Student: The target is a bacterial HPr family phosphocarrier protein: MQTITYKITDPRGIHARPAGQLVKLISGYKSSCKMGKADQLIDGKRLLLVMKLAIQQGEEMVLQFDGPDEVEAAEAAKQFLQANL

The starting binder is a nanobody, numbered sequentially along its chain: EVQLVESGGGLVEAGGSLRLSCVASGLLLEYVDVAWFRQVPGQEREFVSHINQRGGSKYYADSVKGRFTISRDNAKNAMYLQMNELKPDDTAVYYCAAVEPGDGNPWVPSEDNFWGQGTQVTVSS

Predicted structure:
């Protein structure tokens, strides 16, 4: 299992276009993904659940990847977050 | 914040037409499936129509098939329901919904959906 913790820097937090792009990226991997705040993780391949997290600027987001391509999935998600959020 | 806002409802005589619109903010409809449901007071929300994320597959309740047409415009972040040959039985509050893509069960309302506040359609005889 691979775990990423990332602090959101975009003033809008997790918002429409980057959220859709992130979920689409994650959905291309075989590994499962859970994401959210440390005390409440949801299925990271479900865009509507991700949008309901409402993560704001300055808040930390946890992503957990578990499966055959978990290392690749985690690295791709980390690079996406750094570039876009 | 995610919002879906319906418009285009109103009073119309039987046999008439209305076009409902639903505009989204805070969520891009191009990443989700979209649907229309309707509700008569005292009853559960009833499935009306569904269009998949890419606009390929459209589904209709038997009671509206051939009379209603669902569409979407991703550039405007909007979806539409063209309602022709309206009948008094079509009287209801109409709700648009954002639905998780790839769900093969468009018939069932879900708490995981985002919903609009509804627009009233009243068909007089």

How does it sit?

Tutor: It lies against two mostly helical patches. In CDR1, Leu27, Leu28, Tyr31 and Val32 cover target Ala16, Arg17, Gly20, Leu47 and Leu48, while Glu30 forms a salt bridge with Arg17. In CDR3, Glu100, Glu111, Asp112 and Phe114 meet the target between Arg46 and Lys52. Framework Val2 touches target Met51. These structures and all effects on binding are a model's informed guesses, not measurements.

Student: With this as the reference, take phenylalanine in place of Val32, which rests on target Leu48, and isoleucine in place of CDR3's Ala98, which grazes it. Is binding predicted to strengthen or weaken?

Tutor: To weaken, and no reliable pose emerges. Both substitutions add bulk near Leu48, so crowding is plausible.

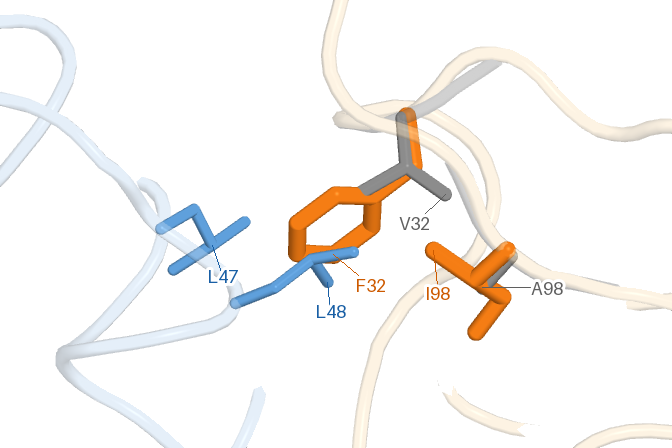
Phe32 and Ile98 overlaid on the earlier pose near Leu47 and Leu48, with old side chains gray, new ones orange and target residues blue. Throughout, dashed lines are the polar contacts of just the one model drawn; the text counts only contacts that most of the models share.

Student: CDR3's Val99 brushes target Leu48. With isoleucine in its place, does binding go down?

Tutor: No, predicted binding stays about level. Ile99 also only brushes Leu48, so the extra carbon seems to add little.

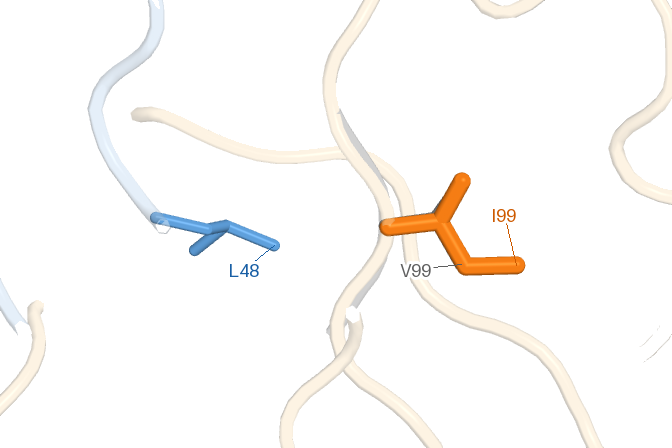
Isoleucine in place of Val99, beside target Leu48.

Student: Tyr31 touches target Gly20 and Leu47, Asp103 in CDR3 has no lasting contact, and Phe114 covers target Leu48, Met51 and Lys52. How do phenylalanine, valine and lysine in their respective places look?

Tutor: Promising: predicted binding improves, making this the reference. Phe31 lies on target Gly20 and Gln21, Val103 reaches Arg46, and Lys114 only skims Leu48. Binder Glu100 gains target Leu47, while Val32, Glu111 and Asp112 lose their hold on Leu48, Lys52 and Leu49, respectively. The new nonpolar packing may help, but no single substitution can be credited.

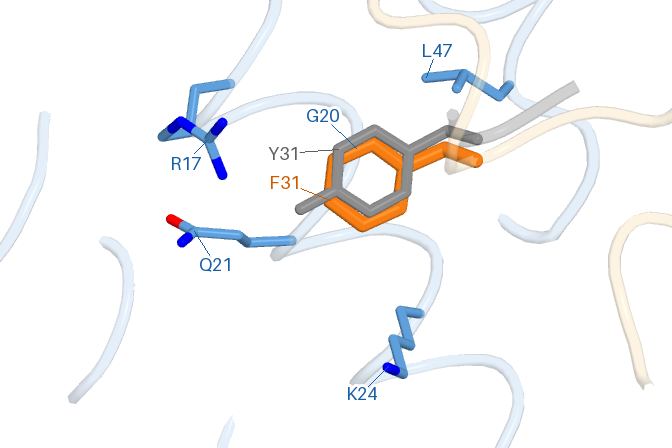
Phenylalanine in place of Tyr31, among target Arg17, Gly20, Gln21, Lys24 and Leu47.

Student: Leu28 lies against target Ala16 and Arg17, and Val103 against Arg46. Does glutamate in place of Leu28, with aspartate in place of Val103, strengthen or weaken binding?

Tutor: It is predicted to weaken it. Glu28 keeps the same neighbours, while Asp103 lets go of Arg46. Neither acid forms a salt bridge, so nonpolar contact may be given up for nothing.

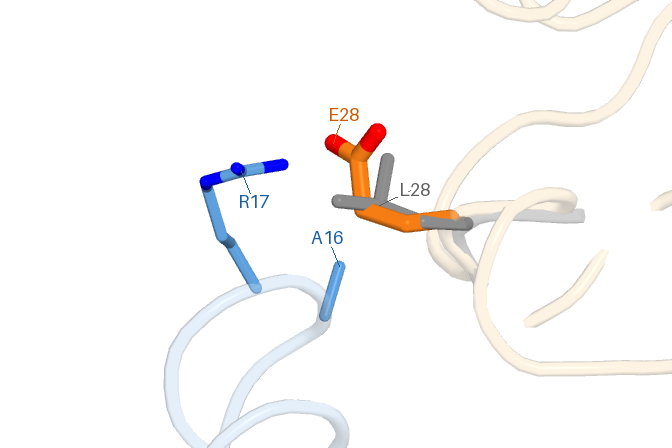
Glutamate in place of Leu28, by target Ala16 and Arg17.

Student: Leu27 sits on target Leu47 and Leu48, Val32 now grazes both, and CDR3's Asn113 grazes Leu48. With isoleucine in place of Leu27 and Val32, and threonine in place of Asn113, does binding fall?

Tutor: No, the prediction hardly moves. Ile27 holds both leucines and Ile32 settles on Leu48, but Thr113 has no stable contact and binder Glu100 loses its packing on Leu47. Gains and losses may cancel.

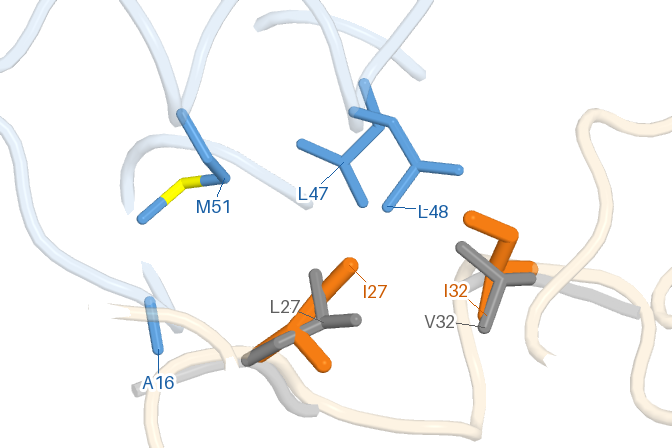
Isoleucine in place of Leu27 and Val32, near target Ala16, Leu47, Leu48 and Met51.

Student: Phe31 rests on target Gly20 and Gln21, while CDR2's Gln53 has no regular partner. How does isoleucine in place of Phe31 look, with alanine in place of Gln53?

Tutor: Very poor; predicted binding deteriorates sharply, with no dependable pose. Glycine leaves an open patch of helix that a flat ring may cover better than a branched chain, though Ala53 could also contribute.

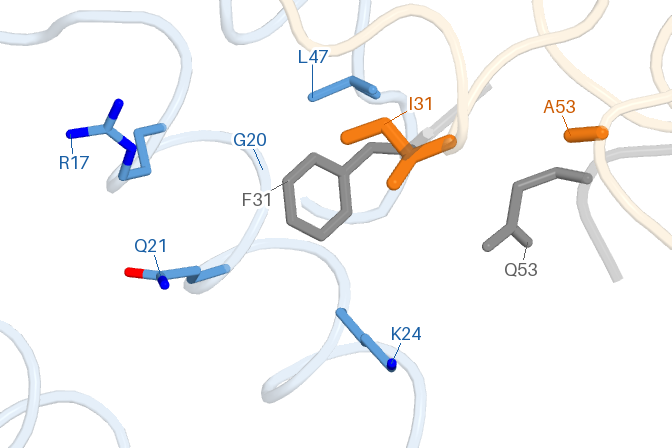
Ile31 and Ala53 substitutions, with target Arg17, Gly20, Gln21, Lys24 and Leu47.

Student: Glu100 touches target Arg46, Leu47 and Leu48, hydrogen-bonding to both leucines' backbone. Does aspartate in its place strengthen or weaken binding?

Tutor: It is predicted to strengthen it, and this becomes the reference. Asp100 no longer packs against Leu47, but keeps the hydrogen bonds and adds a salt bridge to Arg46. Binder Val32 now meets Leu47. The shorter chain probably positions its carboxylate to serve both backbone and arginine.

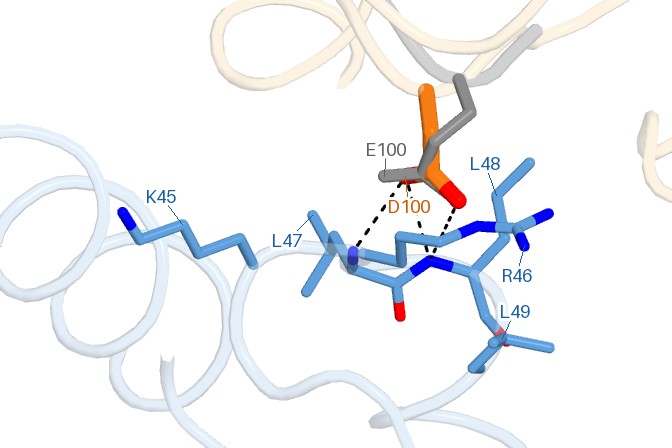
Aspartate in place of Glu100, beside target Lys45, Arg46, Leu47, Leu48 and Leu49.

Student: Ala98 only just reaches target Leu48. With arginine in its place, does binding go down?

Tutor: Yes, steeply in the prediction, and the pose becomes uncertain. A long, charged chain probably cannot fit beside that leucine.

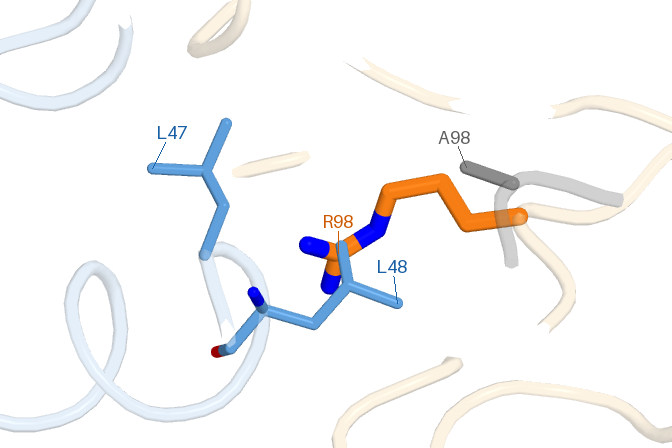
Arginine in place of Ala98, overlaid on the earlier pose near target Leu47 and Leu48.

Student: Leu27 contacts target Leu47 and Leu48, and Phe31 now spans Gly20, Gln21 and Lys24. How does tryptophan in place of Leu27 look, with asparagine in place of Phe31?

Tutor: Poor; computed binding is far weaker, with no convincing pose. Tryptophan may be too bulky, asparagine too small and polar, or both.

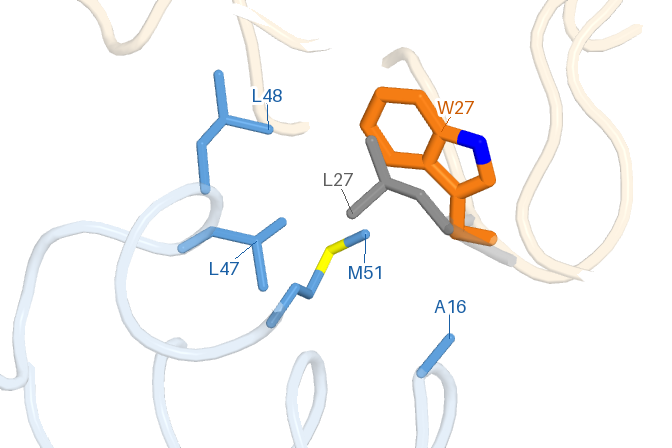
Tryptophan in place of Leu27, near target Ala16, Leu47, Leu48 and Met51.

Student: Val103 leans on target Arg46, while neighbouring Gly104 makes no consistent contact. Do aspartate and proline in their respective places strengthen or weaken binding?

Tutor: They are predicted to weaken it. Neither holds the target, and binder Val32 loses Leu47, although Ala98 gains Leu48. Both variants that restore Asp103 lose its Arg46 contact, which suggests valine is useful, but proline could also distort the loop.

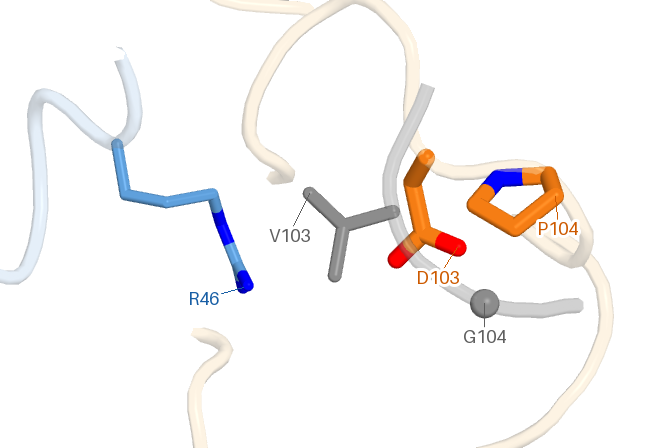
Aspartate and proline in place of Val103 and Gly104, near target Arg46.

Student: Leu27 bridges target Leu47 and Leu48. With phenylalanine alone in its place, does binding drop?

Tutor: Yes, the predicted drop is large. Phe27 keeps only Leu48, and binder Val32 also loses Leu47. Shape seems to matter as well as hydrophobicity: a rigid ring apparently fits these leucines badly.

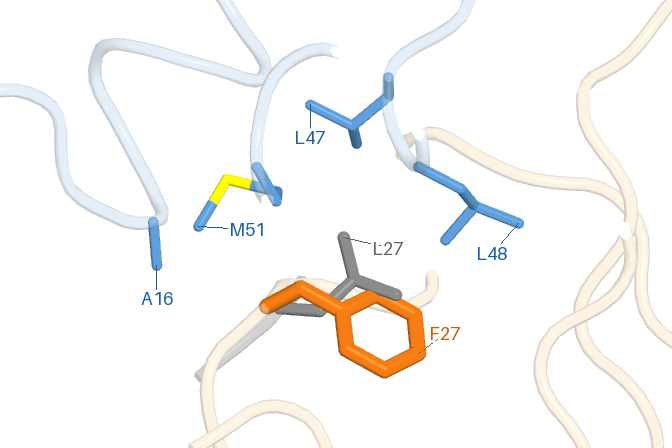
Phenylalanine in place of Leu27, near target Ala16, Leu47, Leu48 and Met51.

Student: Asp100 pairs with target Arg46, touches Leu48 and bonds to the backbone of Leu47 and Leu48. How does tyrosine in its place look?

Tutor: Very poor; modelled binding falls heavily, leaving no trustworthy pose. Tyrosine removes the charge and adds bulk, probably dismantling that polar anchor.

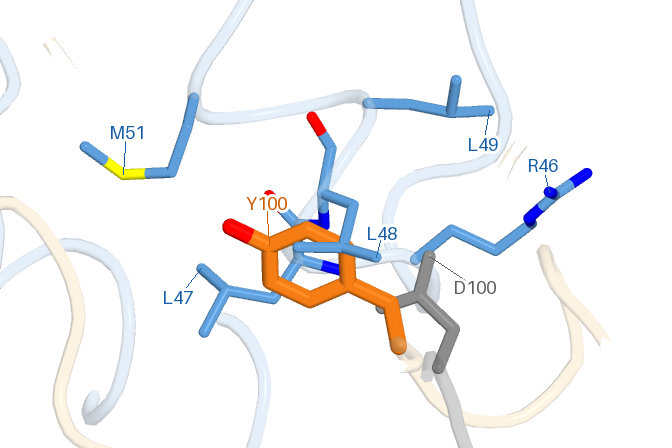
Tyrosine in place of Asp100, overlaid on the earlier pose by target Arg46, Leu47, Leu48, Leu49 and Met51.

Student: Leu27 touches target Leu47 and Leu48, and Val99 skims Leu48. Does isoleucine in place of both strengthen or weaken binding?

Tutor: It is predicted to strengthen it, giving a new reference. The contacts are unchanged and don't explain the gain. Each substitution appeared in an earlier neutral variant, so the combination or the changed background may matter.

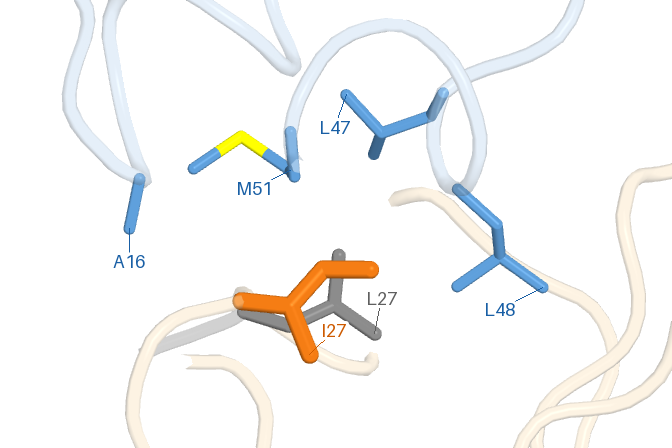
Isoleucine in place of Leu27, near target Ala16, Leu47, Leu48 and Met51.

Student: Ile27 meets target Leu47 and Leu48, Leu28 meets Ala16 and Arg17, and Ile99 brushes Leu48. With phenylalanine, threonine and leucine in their respective places, does binding go down?

Tutor: Yes, predicted binding plunges, and no pose is reliable. Phe27 is a suspect, given its effect alone, but the other substitutions may contribute.

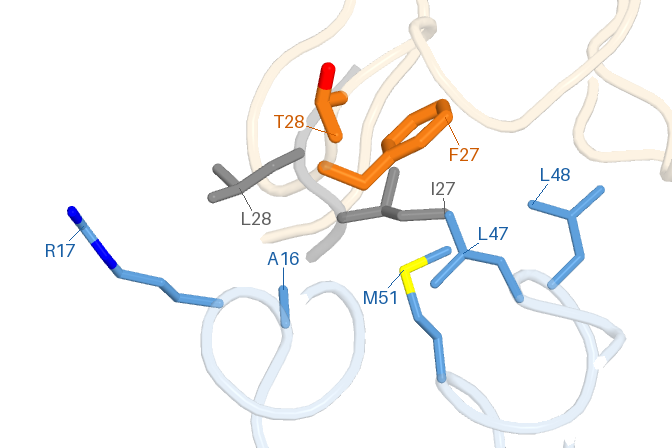
Phenylalanine and threonine in place of Ile27 and Leu28, with target Ala16, Arg17, Leu47, Leu48 and Met51.

Student: Ile27 lies on target Leu47 and Leu48, and Phe31 on Gly20, Gln21 and Lys24. How does tyrosine in place of Ile27 look, with glutamate in place of Phe31?

Tutor: Poor; expected binding is much weaker, and the pose is unresolved. The variant puts a ring at 27 and removes one at 31, and either could spoil the fit.

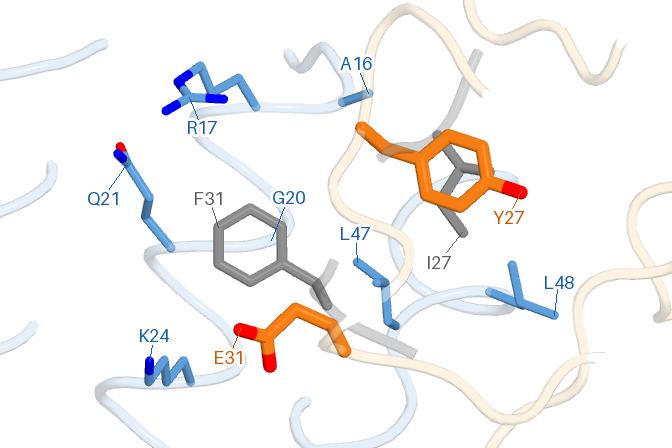
Tyr27 and Glu31 substitutions, with target Ala16, Arg17, Gly20, Gln21, Lys24, Leu47 and Leu48.

Student: Leu28 rests against target Ala16 and Arg17. Does arginine in its place strengthen or weaken binding?

Tutor: It is predicted to weaken it. Arg28 keeps both contacts but brings positive charge close to Arg17. Repulsion may contribute, yet the glutamate variant also fared worse, so losing leucine's nonpolar surface may be the common cause.

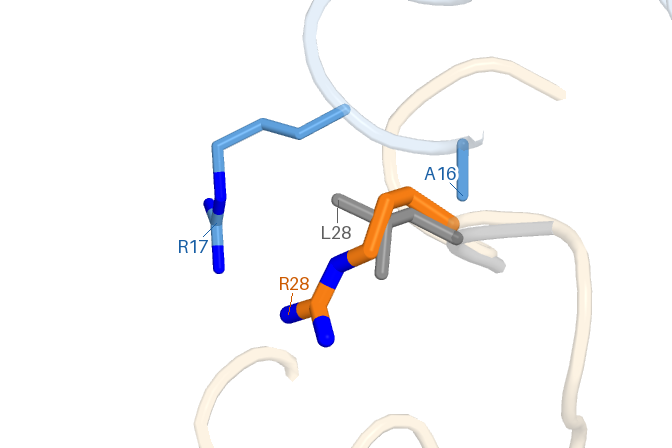
Arginine in place of Leu28, by target Ala16 and Arg17.

Student: Ile27 touches target Leu47 and Leu48, while CDR2's Ser57 has no steady partner. With leucine in place of Ile27 and threonine in place of Ser57, does binding decline?

Tutor: No, it is predicted to stay about level. Leu27 makes the same contacts and Thr57 stays off the target. Either aliphatic isomer seems to suit position 27.

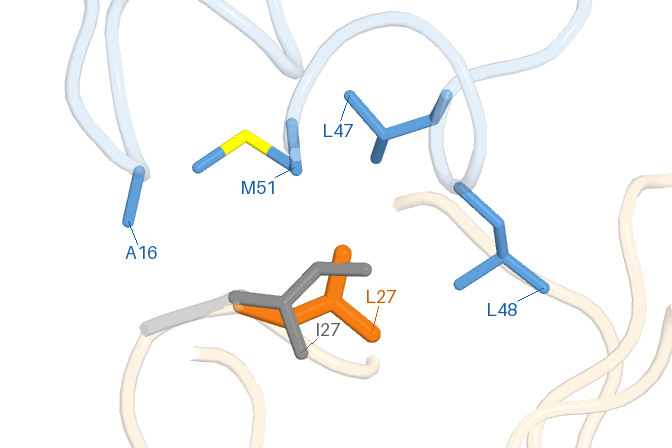
Leucine in place of Ile27, near target Ala16, Leu47, Leu48 and Met51.

Student: Pro101 in CDR3 makes no lasting target contact. How does valine in its place look?

Tutor: Promising: predicted binding improves, and this becomes the reference. Val101 has no lasting contact either, so the contacts offer no explanation. Removing proline's constraint might help the loop position neighbouring Asp100.

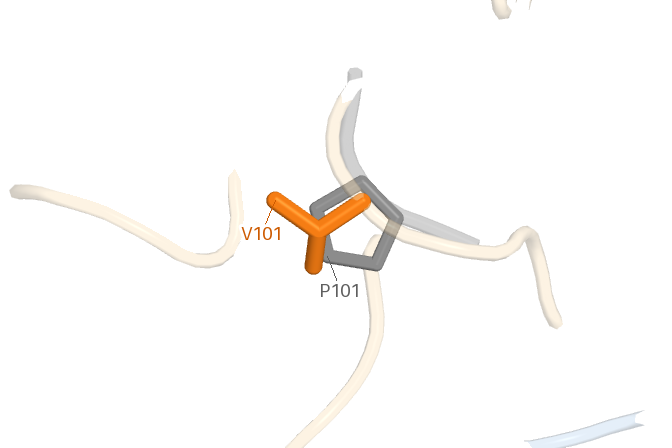
Valine in place of Pro101, with no target residue close enough to draw.

Student: Leu28 still adjoins target Ala16 and Arg17. Does glutamine in its place strengthen or weaken binding?

Tutor: It is predicted to weaken it. Gln28 keeps those neighbours, but binder Asp112 loses its packing on target Arg46. Since an uncharged polar residue also does worse, this position probably favors a hydrophobic side chain.

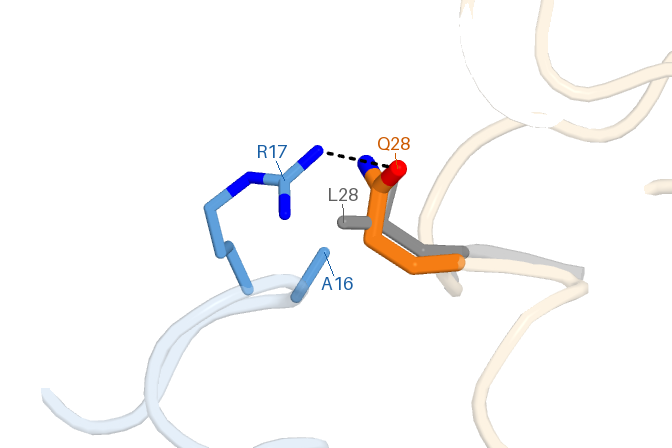
Glutamine in place of Leu28, by target Ala16 and Arg17.

Student: Which design is best overall?

Tutor: The reference carrying Ile27, Phe31, Ile99, Asp100, Val101, Val103 and Lys114. It has a confident modelled interface and is predicted to bind far better than the start: EVQLVESGGGLVEAGGSLRLSCVASGILLEFVDVAWFRQVPGQEREFVSHINQRGGSKYYADSVKGRFTISRDNAKNAMYLQMNELKPDDTAVYYCAAIDVGVGNPWVPSEDNKWGQGTQVTVSS

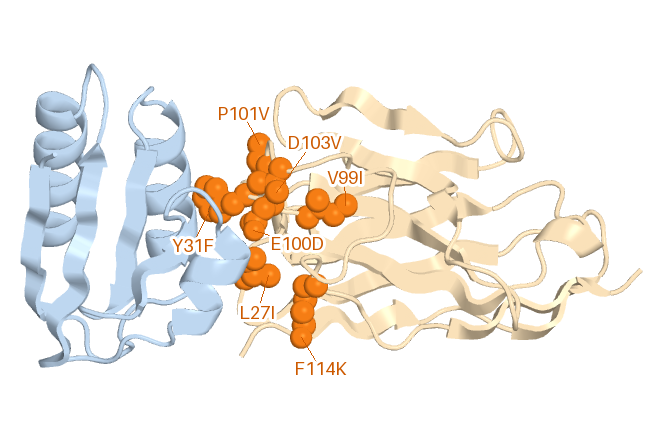
The final complex, with the target pale blue, the binder pale orange and side chains that differ from the start as orange spheres.

Student: What does this target want from a binder?

Tutor: The predictions favor isoleucine or leucine at binder position 27 against target Leu47 and Leu48, and leucine at 28 against Ala16 and Arg17. They favor phenylalanine at 31 over Gly20, Gln21 and Lys24, though that position never changes alone. Aspartate at 100 supplies the polar anchor, pairing with target Arg46 and the backbone of Leu47 and Leu48.

Around these, binder Glu30 and Asp112 form salt bridges with target Arg17 and Arg46, respectively, while Val103 touches Arg46, Lys114 touches Leu48 and Val2 touches Met51. Valine is favored over proline at 101, despite lacking steady contact.

The predictions argue against rings at 27, polar or charged residues at 28, tyrosine at 100 and arginine at 98. On evidence from combined substitutions only, they also discourage losing the ring at 31, restoring aspartate at 103, or enlarging 32 and 98 together.